Fitting a nanobody to STER_0477

A phenylalanine flanked by two serines stands out in one loop of our target, the UPF0346 protein STER_0477 from Streptococcus thermophilus.

The target sequence was: MRKSFYTWLMAQRNPKSNEPVAILADLAFEDSTFPKHTDDFEEVSRYLEDHASFSFNLGQFDQIWEDYLAH

The starting nanobody was: QVQLVESGGGSVQAGGSLRLSCAASGSVSSIKIMGWFRQAPGKEREGVAALIVNSDFTYYADSVKGRFTVSLDNAKNTVYLQMNSLKPEDTALYYCAAGLRLSFRLGRVEEYDYWGQGTQVTVSA

The two are predicted to dock like this:
């Protein structure tokens, strides 16, 4: 069974990095309501659309998700 | 501990521009988010624009999108709000705010730990 996106994302945390994946990882770490048990792109995408007040670059998120699938 | 000092407020006619500055001092390395809020007479304080430090992630209220730009000069620990095409409804006391934790919800007052005293912006018709 594939790791959840959250579990994979937490391994990408890097306090010295300004890369989008590292920032998203720290955002998710600080958010107690972030979905932690899903591997579904649409579930995570809907969460971000509904809960983030800033515009998330769709290309950046798509790239992060592709990296998740490739591991 | 963080201190925030706003400047750049004033009076302009509709269509004009102003640039607000907010200098942060103290434990500035602890700051994760910075933002601008405003409060007009008889209204609640509302988020205007905000950013996550060291990123391209920004927030703008719908009422200011395309007219206002928030930016950060890390070397000076100073956040700016460039306000263009100003309207009378932009008249308000503008506050700078800093938060110590990352948040997806950059426009919410509850996410910010430190506040400046505010700078008045007045836009005449």

Every structure here was computed, and every verdict rests on a predicted interface rather than a measured affinity. Residues are numbered sequentially along each chain, without an antibody numbering scheme. Each variant was built on the incumbent, the best design up to that point. We began with a nanobody that could not be placed reliably on the target.

Variant 1. The first mutations were p.Phe57Tyr + p.Arg101Pro + p.Leu106Tyr, one in CDR2 and two in CDR3, at residues with no established target partners. The combination was computed to be unfavorable. The binding mode remained uncertain, and no single mutation could be blamed.

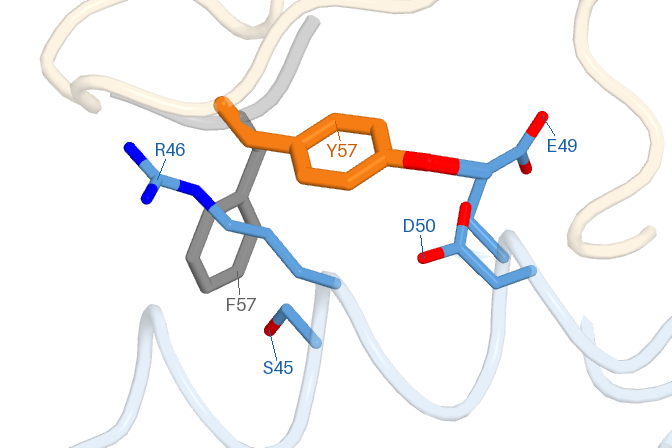
The p.Phe57Tyr site near target Ser45, Arg46, Glu49 and Asp50, with the old binder overlaid on the new pose; in all close-ups, old side chains are gray, new ones orange and target residues blue. Only one of the repeated predictions is pictured each time, with dashes for its possible hydrogen bonds; a bond that most other predictions lack is treated as absent in the text.

Variant 2. In CDR3, p.Glu111Asn replaced an acid, whose contacts were unknown, with a shorter, neutral amide. The modelled interface deteriorated. With neither design convincingly placed, contacts offered no explanation.

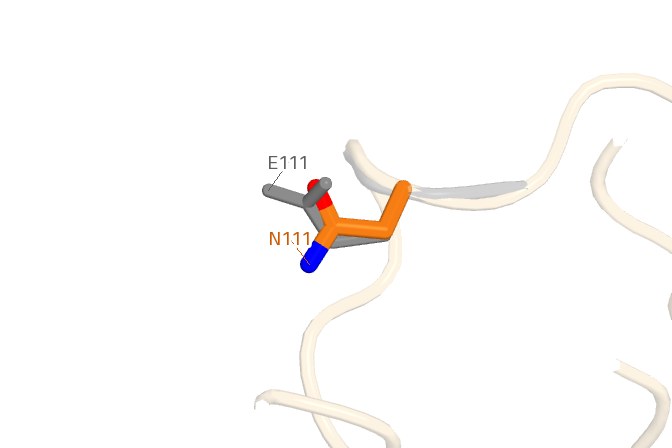
The p.Glu111Asn site, with the old binder overlaid on the new pose and no target residue close enough to draw.

Variant 3. Three CDR3 residues without assignable contacts changed in p.Ser103Lys + p.Arg105Gly + p.Gly107Ile. This was predicted to be damaging. A positive charge and a flexible glycine had each moved along the loop, but no dependable complex emerged to show which change mattered.

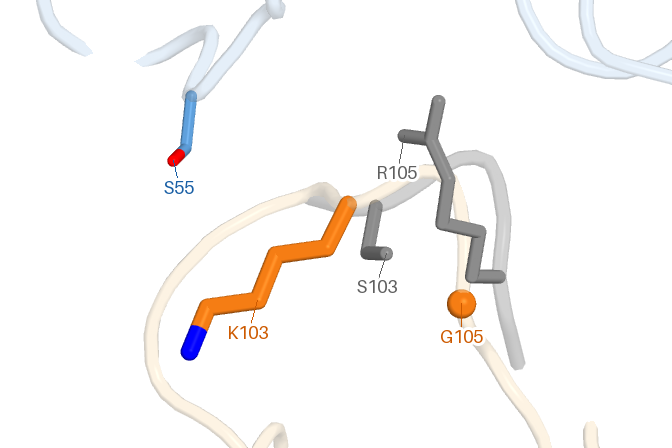
The p.Arg105Gly and p.Ser103Lys sites near target Ser55, with the old binder overlaid on the new pose.

Variant 4. Next, p.Asn54Asp + p.Ser103Asn put an acid into CDR2 and an amide into CDR3, where the old residues had no known partners. The pair was computed to be unfavorable. The pose was still unresolved, and the two effects could not be separated.

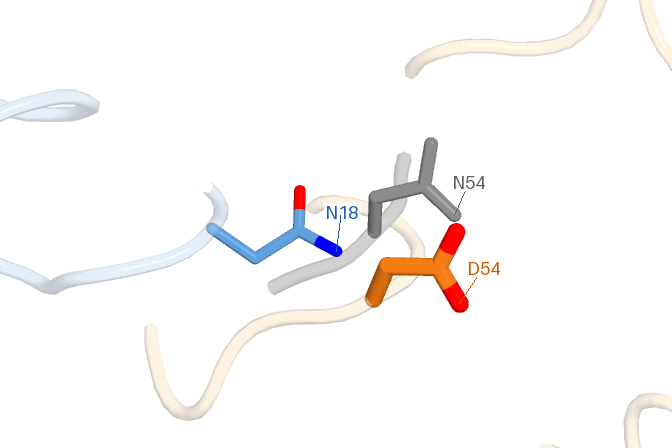
The p.Asn54Asp site beside target Asn18.

Variant 5. With p.Phe104Val, a CDR3 aromatic ring of undetermined role became a small branched group. The prediction was that this was damaging. Lost hydrophobic surface was a possible cause, though there was no trustworthy pose to check it against.

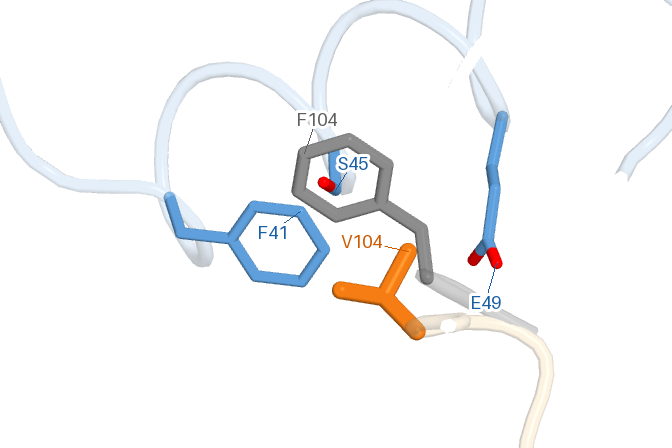
The p.Phe104Val site near target Phe41, Ser45 and Glu49, with the old binder overlaid on the new pose.

Variant 6. The mutation p.Leu102Trp greatly enlarged a CDR3 side chain whose partners were likewise undefined. Here the modelled interface deteriorated. The indole ring gave the nanobody no settled position.

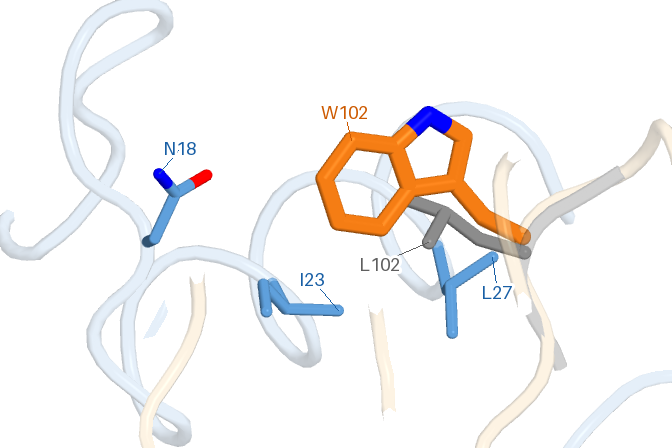
The p.Leu102Trp site near target Asn18, Ile23 and Leu27, with the old binder overlaid on the new pose.

Variant 7. The same leucine, still without known contacts, was shortened by p.Leu102Val. This was computed to be unfavorable too. Both a larger and a smaller residue had now fared worse, for reasons the uncertain poses could not reveal.

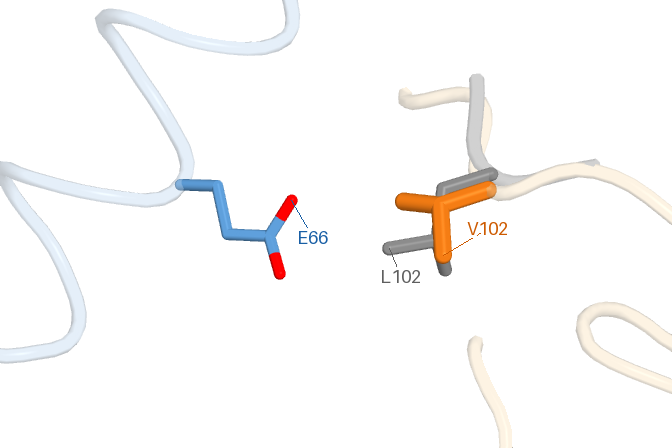
The p.Leu102Val site near target Glu66, with the old binder overlaid on the new pose.

Variant 8. In CDR2, p.Tyr59Leu exchanged a tyrosine with no identified partner for an aliphatic residue. The exchange was predicted to be damaging. Ring and hydroxyl had both gone, and the nanobody's placement stayed doubtful.

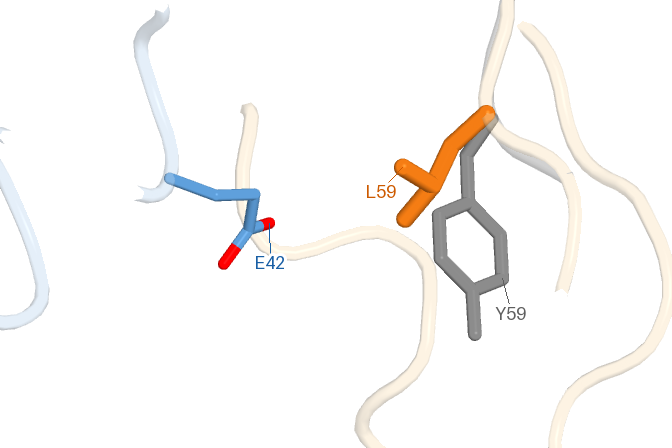
The p.Tyr59Leu site near target Glu42, with the old binder overlaid on the new pose.

Variant 9. At that same unplaced tyrosine, p.Tyr59Thr kept a hydroxyl on a much shorter side chain. Again the modelled interface deteriorated. No reliable pose appeared, but the result suggested that a hydroxyl alone could not stand in for tyrosine.

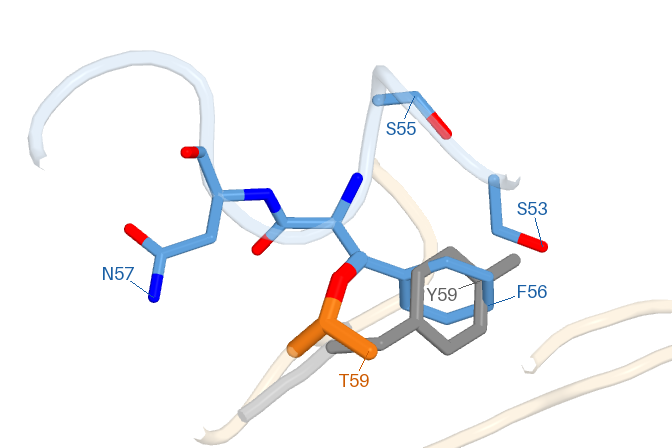
The p.Tyr59Thr site near target Ser53, Ser55, Phe56 and Asn57, with the old binder overlaid on the new pose.

Variant 10. The mutation p.Asn54His put an imidazole in place of a CDR2 amide that had no defined contacts. It was predicted to be advantageous, and this variant became the incumbent. The complex now had a credible pose, with binder His54 resting against Asn18 in a target loop. A flat, polar ring plausibly suited that amide neighbor, although one small contact hardly explained why the whole nanobody settled.

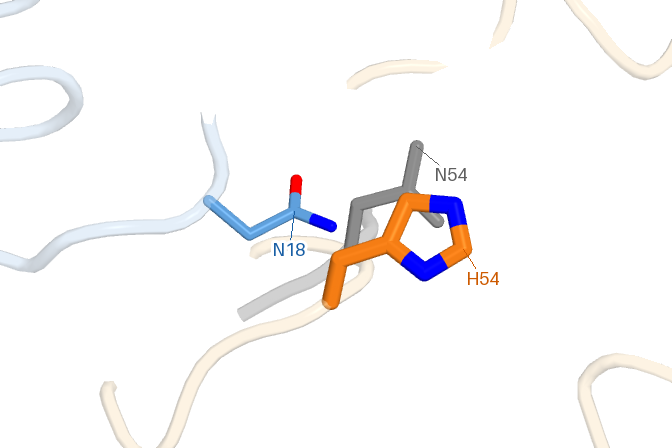
The p.Asn54His site beside target Asn18.

Variant 11. Two CDR2 neighbors changed in p.Phe57Trp + p.Thr58Leu. Binder Phe57 had packed against target Ile23, Leu27, Phe54 and Phe56, while binder Thr58 shared a backbone hydrogen bond with target Ser55. The modelled interface improved greatly, and both mutations were carried forward. Trp57 kept the hydrophobic partners and also reached target Gln60, packing and hydrogen bonding there. Leu58 only brushed target Ser53 and Phe54, and the backbone bond disappeared, as did a salt bridge from binder Arg101 to target Glu30. The indole, a broad nonpolar surface carrying a hydrogen bond donor, seemed the likelier contributor, but neither mutation was tested alone.

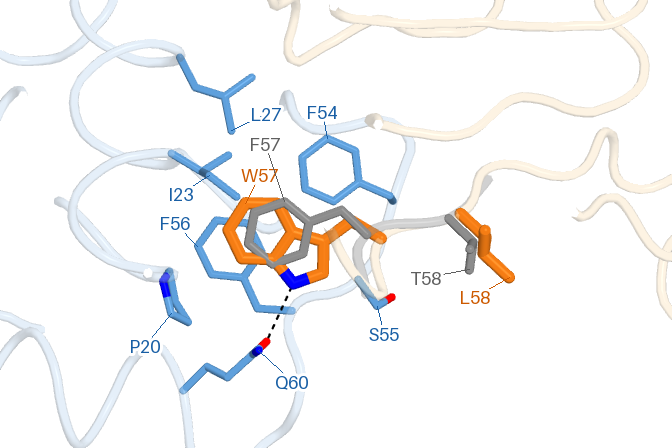
The p.Phe57Trp and p.Thr58Leu sites among target Pro20, Ile23, Leu27, Phe54, Ser55, Phe56 and Gln60.

Variant 12. Binder Tyr59 now lay against target Ser53, and p.Tyr59Gly removed its side chain. This was computed to be strongly unfavorable. Glycine merely grazed target Phe54 and Ser55. Binder Ile52 and Trp57 lost their packing on target Phe54, and binder Leu102 came away from target Leu27. New contacts, from binder Ala50, Asp62 and Gly107 to target Phe54, Ser55 and Ser53 respectively, did not compensate. The tyrosine may have helped hold the surrounding interface in register.

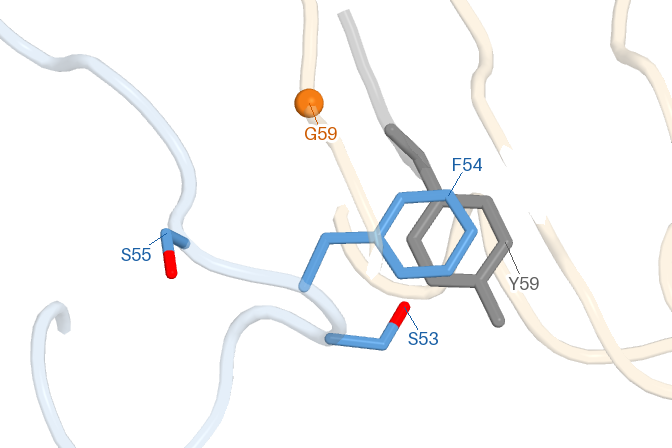
The p.Tyr59Gly site beside target Ser53, Phe54 and Ser55.

Variant 13. With p.Tyr59Phe, the ring that packed against target Ser53 stayed and only its hydroxyl went. The prediction was severely damaging, and the nanobody no longer had a reliable pose. Taken with leucine, threonine and glycine, this suggested a need for both ring and hydroxyl. No hydrogen bond had been assigned to that hydroxyl, however, so the contacts left its role unexplained.

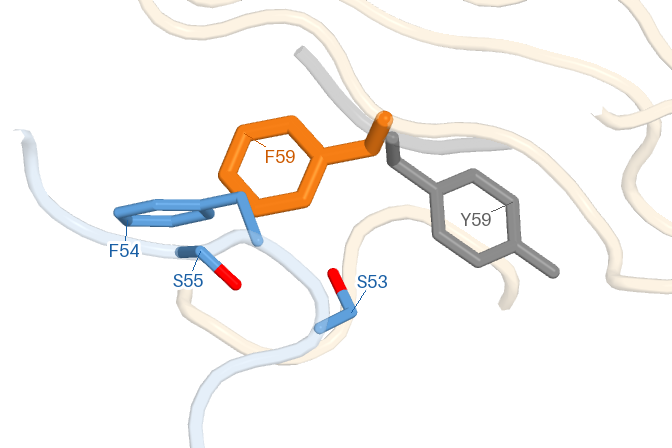
The p.Tyr59Phe site near target Ser53, Phe54 and Ser55, with the variant overlaid on the earlier design's pose.

Variant 14. In CDR3, p.Arg105Thr replaced an arginine that formed a salt bridge with target Asp31 and a hydrogen bond with target Tyr47. It was predicted to be tolerated, with little difference either way, so the incumbent stayed. Threonine made only glancing contact with target His51 and Ser53. Perhaps the arginine's bonds barely repaid the cost of shedding water and immobilizing a long side chain.

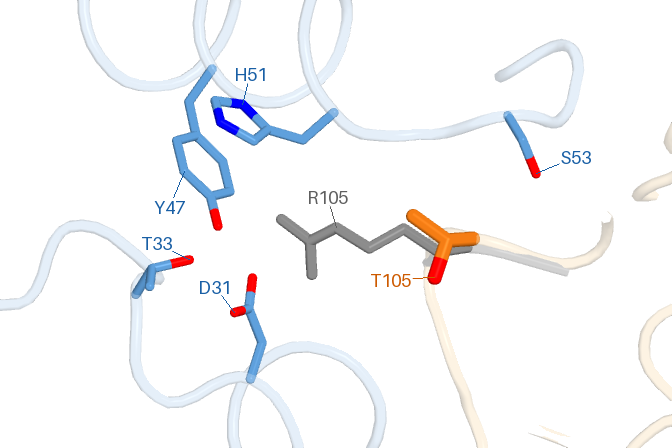
The p.Arg105Thr site among target Asp31, Thr33, Tyr47, His51 and Ser53.

Variant 15. The mutation p.Ser103Tyr enlarged a CDR3 residue that only skimmed target Leu27 and Phe54. The modelled interface deteriorated sharply. Tyrosine engaged those residues no more closely, while binder Trp57 lost its packing against target Gln60 and binder Arg105 lost its salt bridge to target Asp31. The extra bulk may have displaced the loops. That would fit the earlier lysine and asparagine variants, although both carried other mutations.

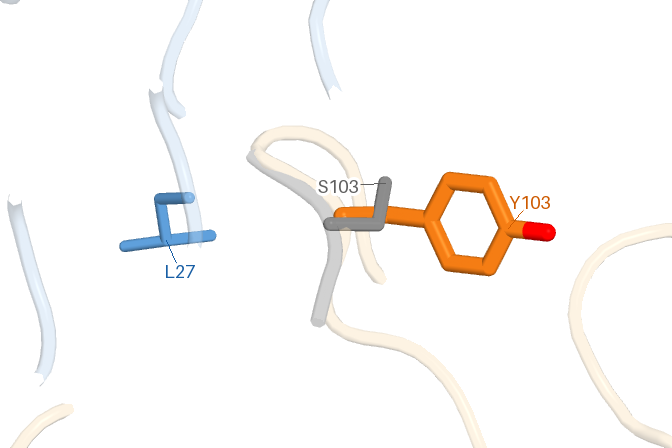
The p.Ser103Tyr site beside target Leu27.

Variant 16. We returned to CDR2 with p.Ser55Asp + p.Trp57Met. Binder Ser55 had lightly touched target Ile23, and Trp57 had covered target Ile23, Leu27, Phe54, Phe56 and Gln60, hydrogen bonding to the last. The pair was computed to be highly unfavorable, and the pose became uncertain. Methionine lacked the indole's breadth and its donor, while aspartate put a charge beside a nonpolar side chain. Either or both could have been responsible.

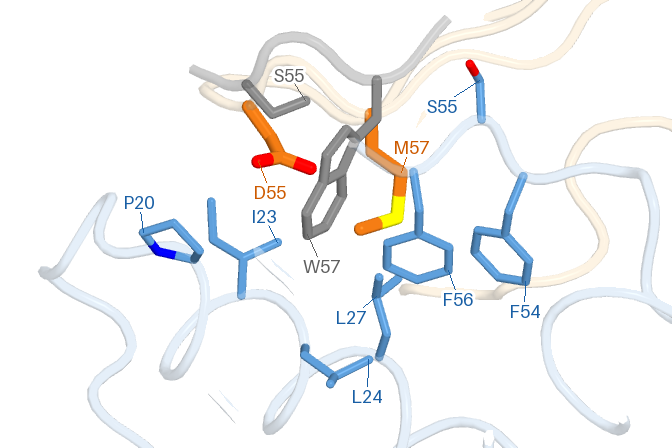
The p.Trp57Met and p.Ser55Asp sites among target Pro20, Ile23, Leu24, Leu27, Phe54, Ser55 and Phe56.

Variant 17. Binder Leu102 now packed against Asp26 and Leu27 on a target helix, and p.Leu102Tyr made it aromatic. The modelled interface improved, giving a new incumbent. Tyrosine retained both partners and extended to target Ile23, a helical turn away. Its ring probably covered more of the helix, with a polar tip suited to a partly charged surface. Size alone was not a safe explanation, since tryptophan had been unfavorable here, albeit in a nanobody with no settled pose.

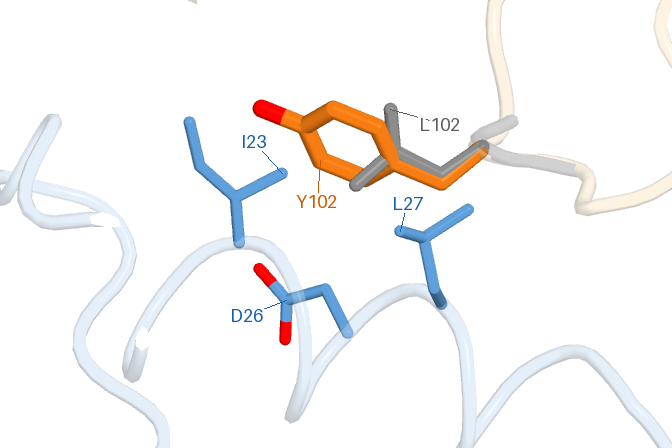
The p.Leu102Tyr site against target Ile23, Asp26 and Leu27.

Variant 18. Further along CDR3, p.Gly107His added a side chain where glycine had scarcely met target Ser53. This was predicted to be advantageous and was kept. Histidine both packed against that serine and hydrogen bonded to it, so a polar ring appeared to suit this spot. Isoleucine could not have offered a side-chain hydrogen bond, though variant 3 had not tested it in isolation.

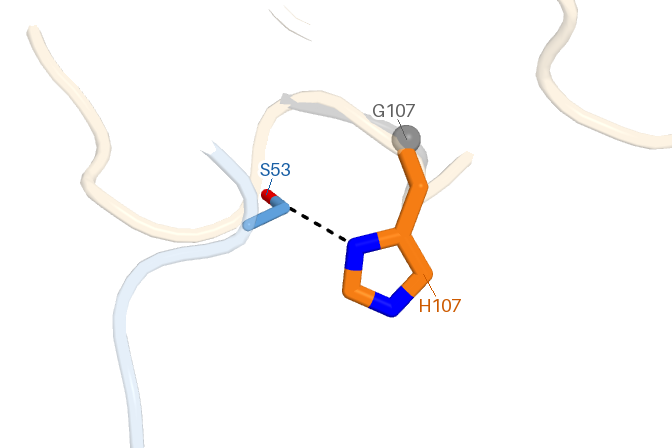
The p.Gly107His site beside target Ser53.

Variant 19. All three binding loops changed in p.Ile33Met + p.Ser55Thr + p.Leu106Ile. Binder Ile33, in CDR1, had no persistent target contact, and binder Ser55 grazed target Ile23. Binder Leu106 packed against target Phe54 and hydrogen bonded through its backbone to target Ser53. The set was computed to be favorable and was adopted. Met33 still had no steady partner, Ile106 kept the leucine's contacts, and Thr55 now packed against target Ile23, plausibly through its added methyl group. Elsewhere, binder Asp56 gained a hydrogen bond to target Asn57, binder Leu58 restored the backbone bond to target Ser55, and binder Tyr59 reached target Phe54. Packing was lost between binder Ile52 and target Leu27, and between binder Arg101 and target Glu30. No one mutation could take the credit.

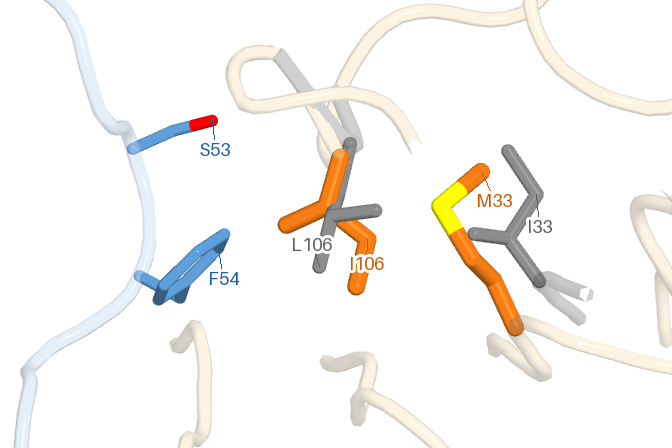
The p.Leu106Ile and p.Ile33Met sites, with target Ser53 and Phe54.

Variant 19 was the best design overall, with a confidently predicted interface far better than that of the start. It carried p.Ile33Met + p.Asn54His + p.Ser55Thr + p.Phe57Trp + p.Thr58Leu + p.Leu102Tyr + p.Gly107His + p.Leu106Ile.

Its sequence was: QVQLVESGGGSVQAGGSLRLSCAASGSVSSIKMMGWFRQAPGKEREGVAALIVHTDWLYYADSVKGRFTVSLDNAKNTVYLQMNSLKPEDTALYYCAAGLRYSFRIHRVEEYDYWGQGTQVTVSA

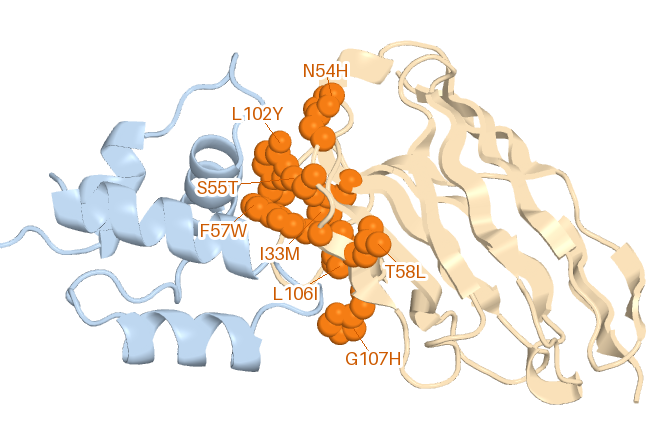
The final complex, with the target pale blue, the binder pale orange and side chains that differ from the start as orange spheres.

So what did this target want? The predictions favored large aromatic residues on the hydrophobic surface around target Leu27, Phe54 and Phe56. Binder Trp57 covered these along with target Pro20, Ile23 and Leu24, and hydrogen bonded to target Gln60. Binder Phe104, present from the start, shared much of that surface and reached on to target Ala28, Asp31, Phe34, Leu48 and Ala52. Binder Tyr102 lay along the adjoining helix face.

Around this core, the models favored polar rings: binder His54 at target Asn18, and binder Tyr59 and His107 at target Ser53. The backbones of binder Phe104 and Ile106 also bonded to target Ser53, and that of Leu58 to target Ser55. Binder Ile52 and Ile106 supplied aliphatic packing against target Phe54, while a small, uncharged Thr55 met target Ile23.

The predictions argued against replacing binder Tyr59, even with phenylalanine, against adding bulk at binder position 103, and, less securely, against shrinking Phe104. They also disfavored the pairing of an acid at binder position 55 with methionine at 57. The salt bridge from binder Arg105 to target Asp31, by contrast, appeared dispensable.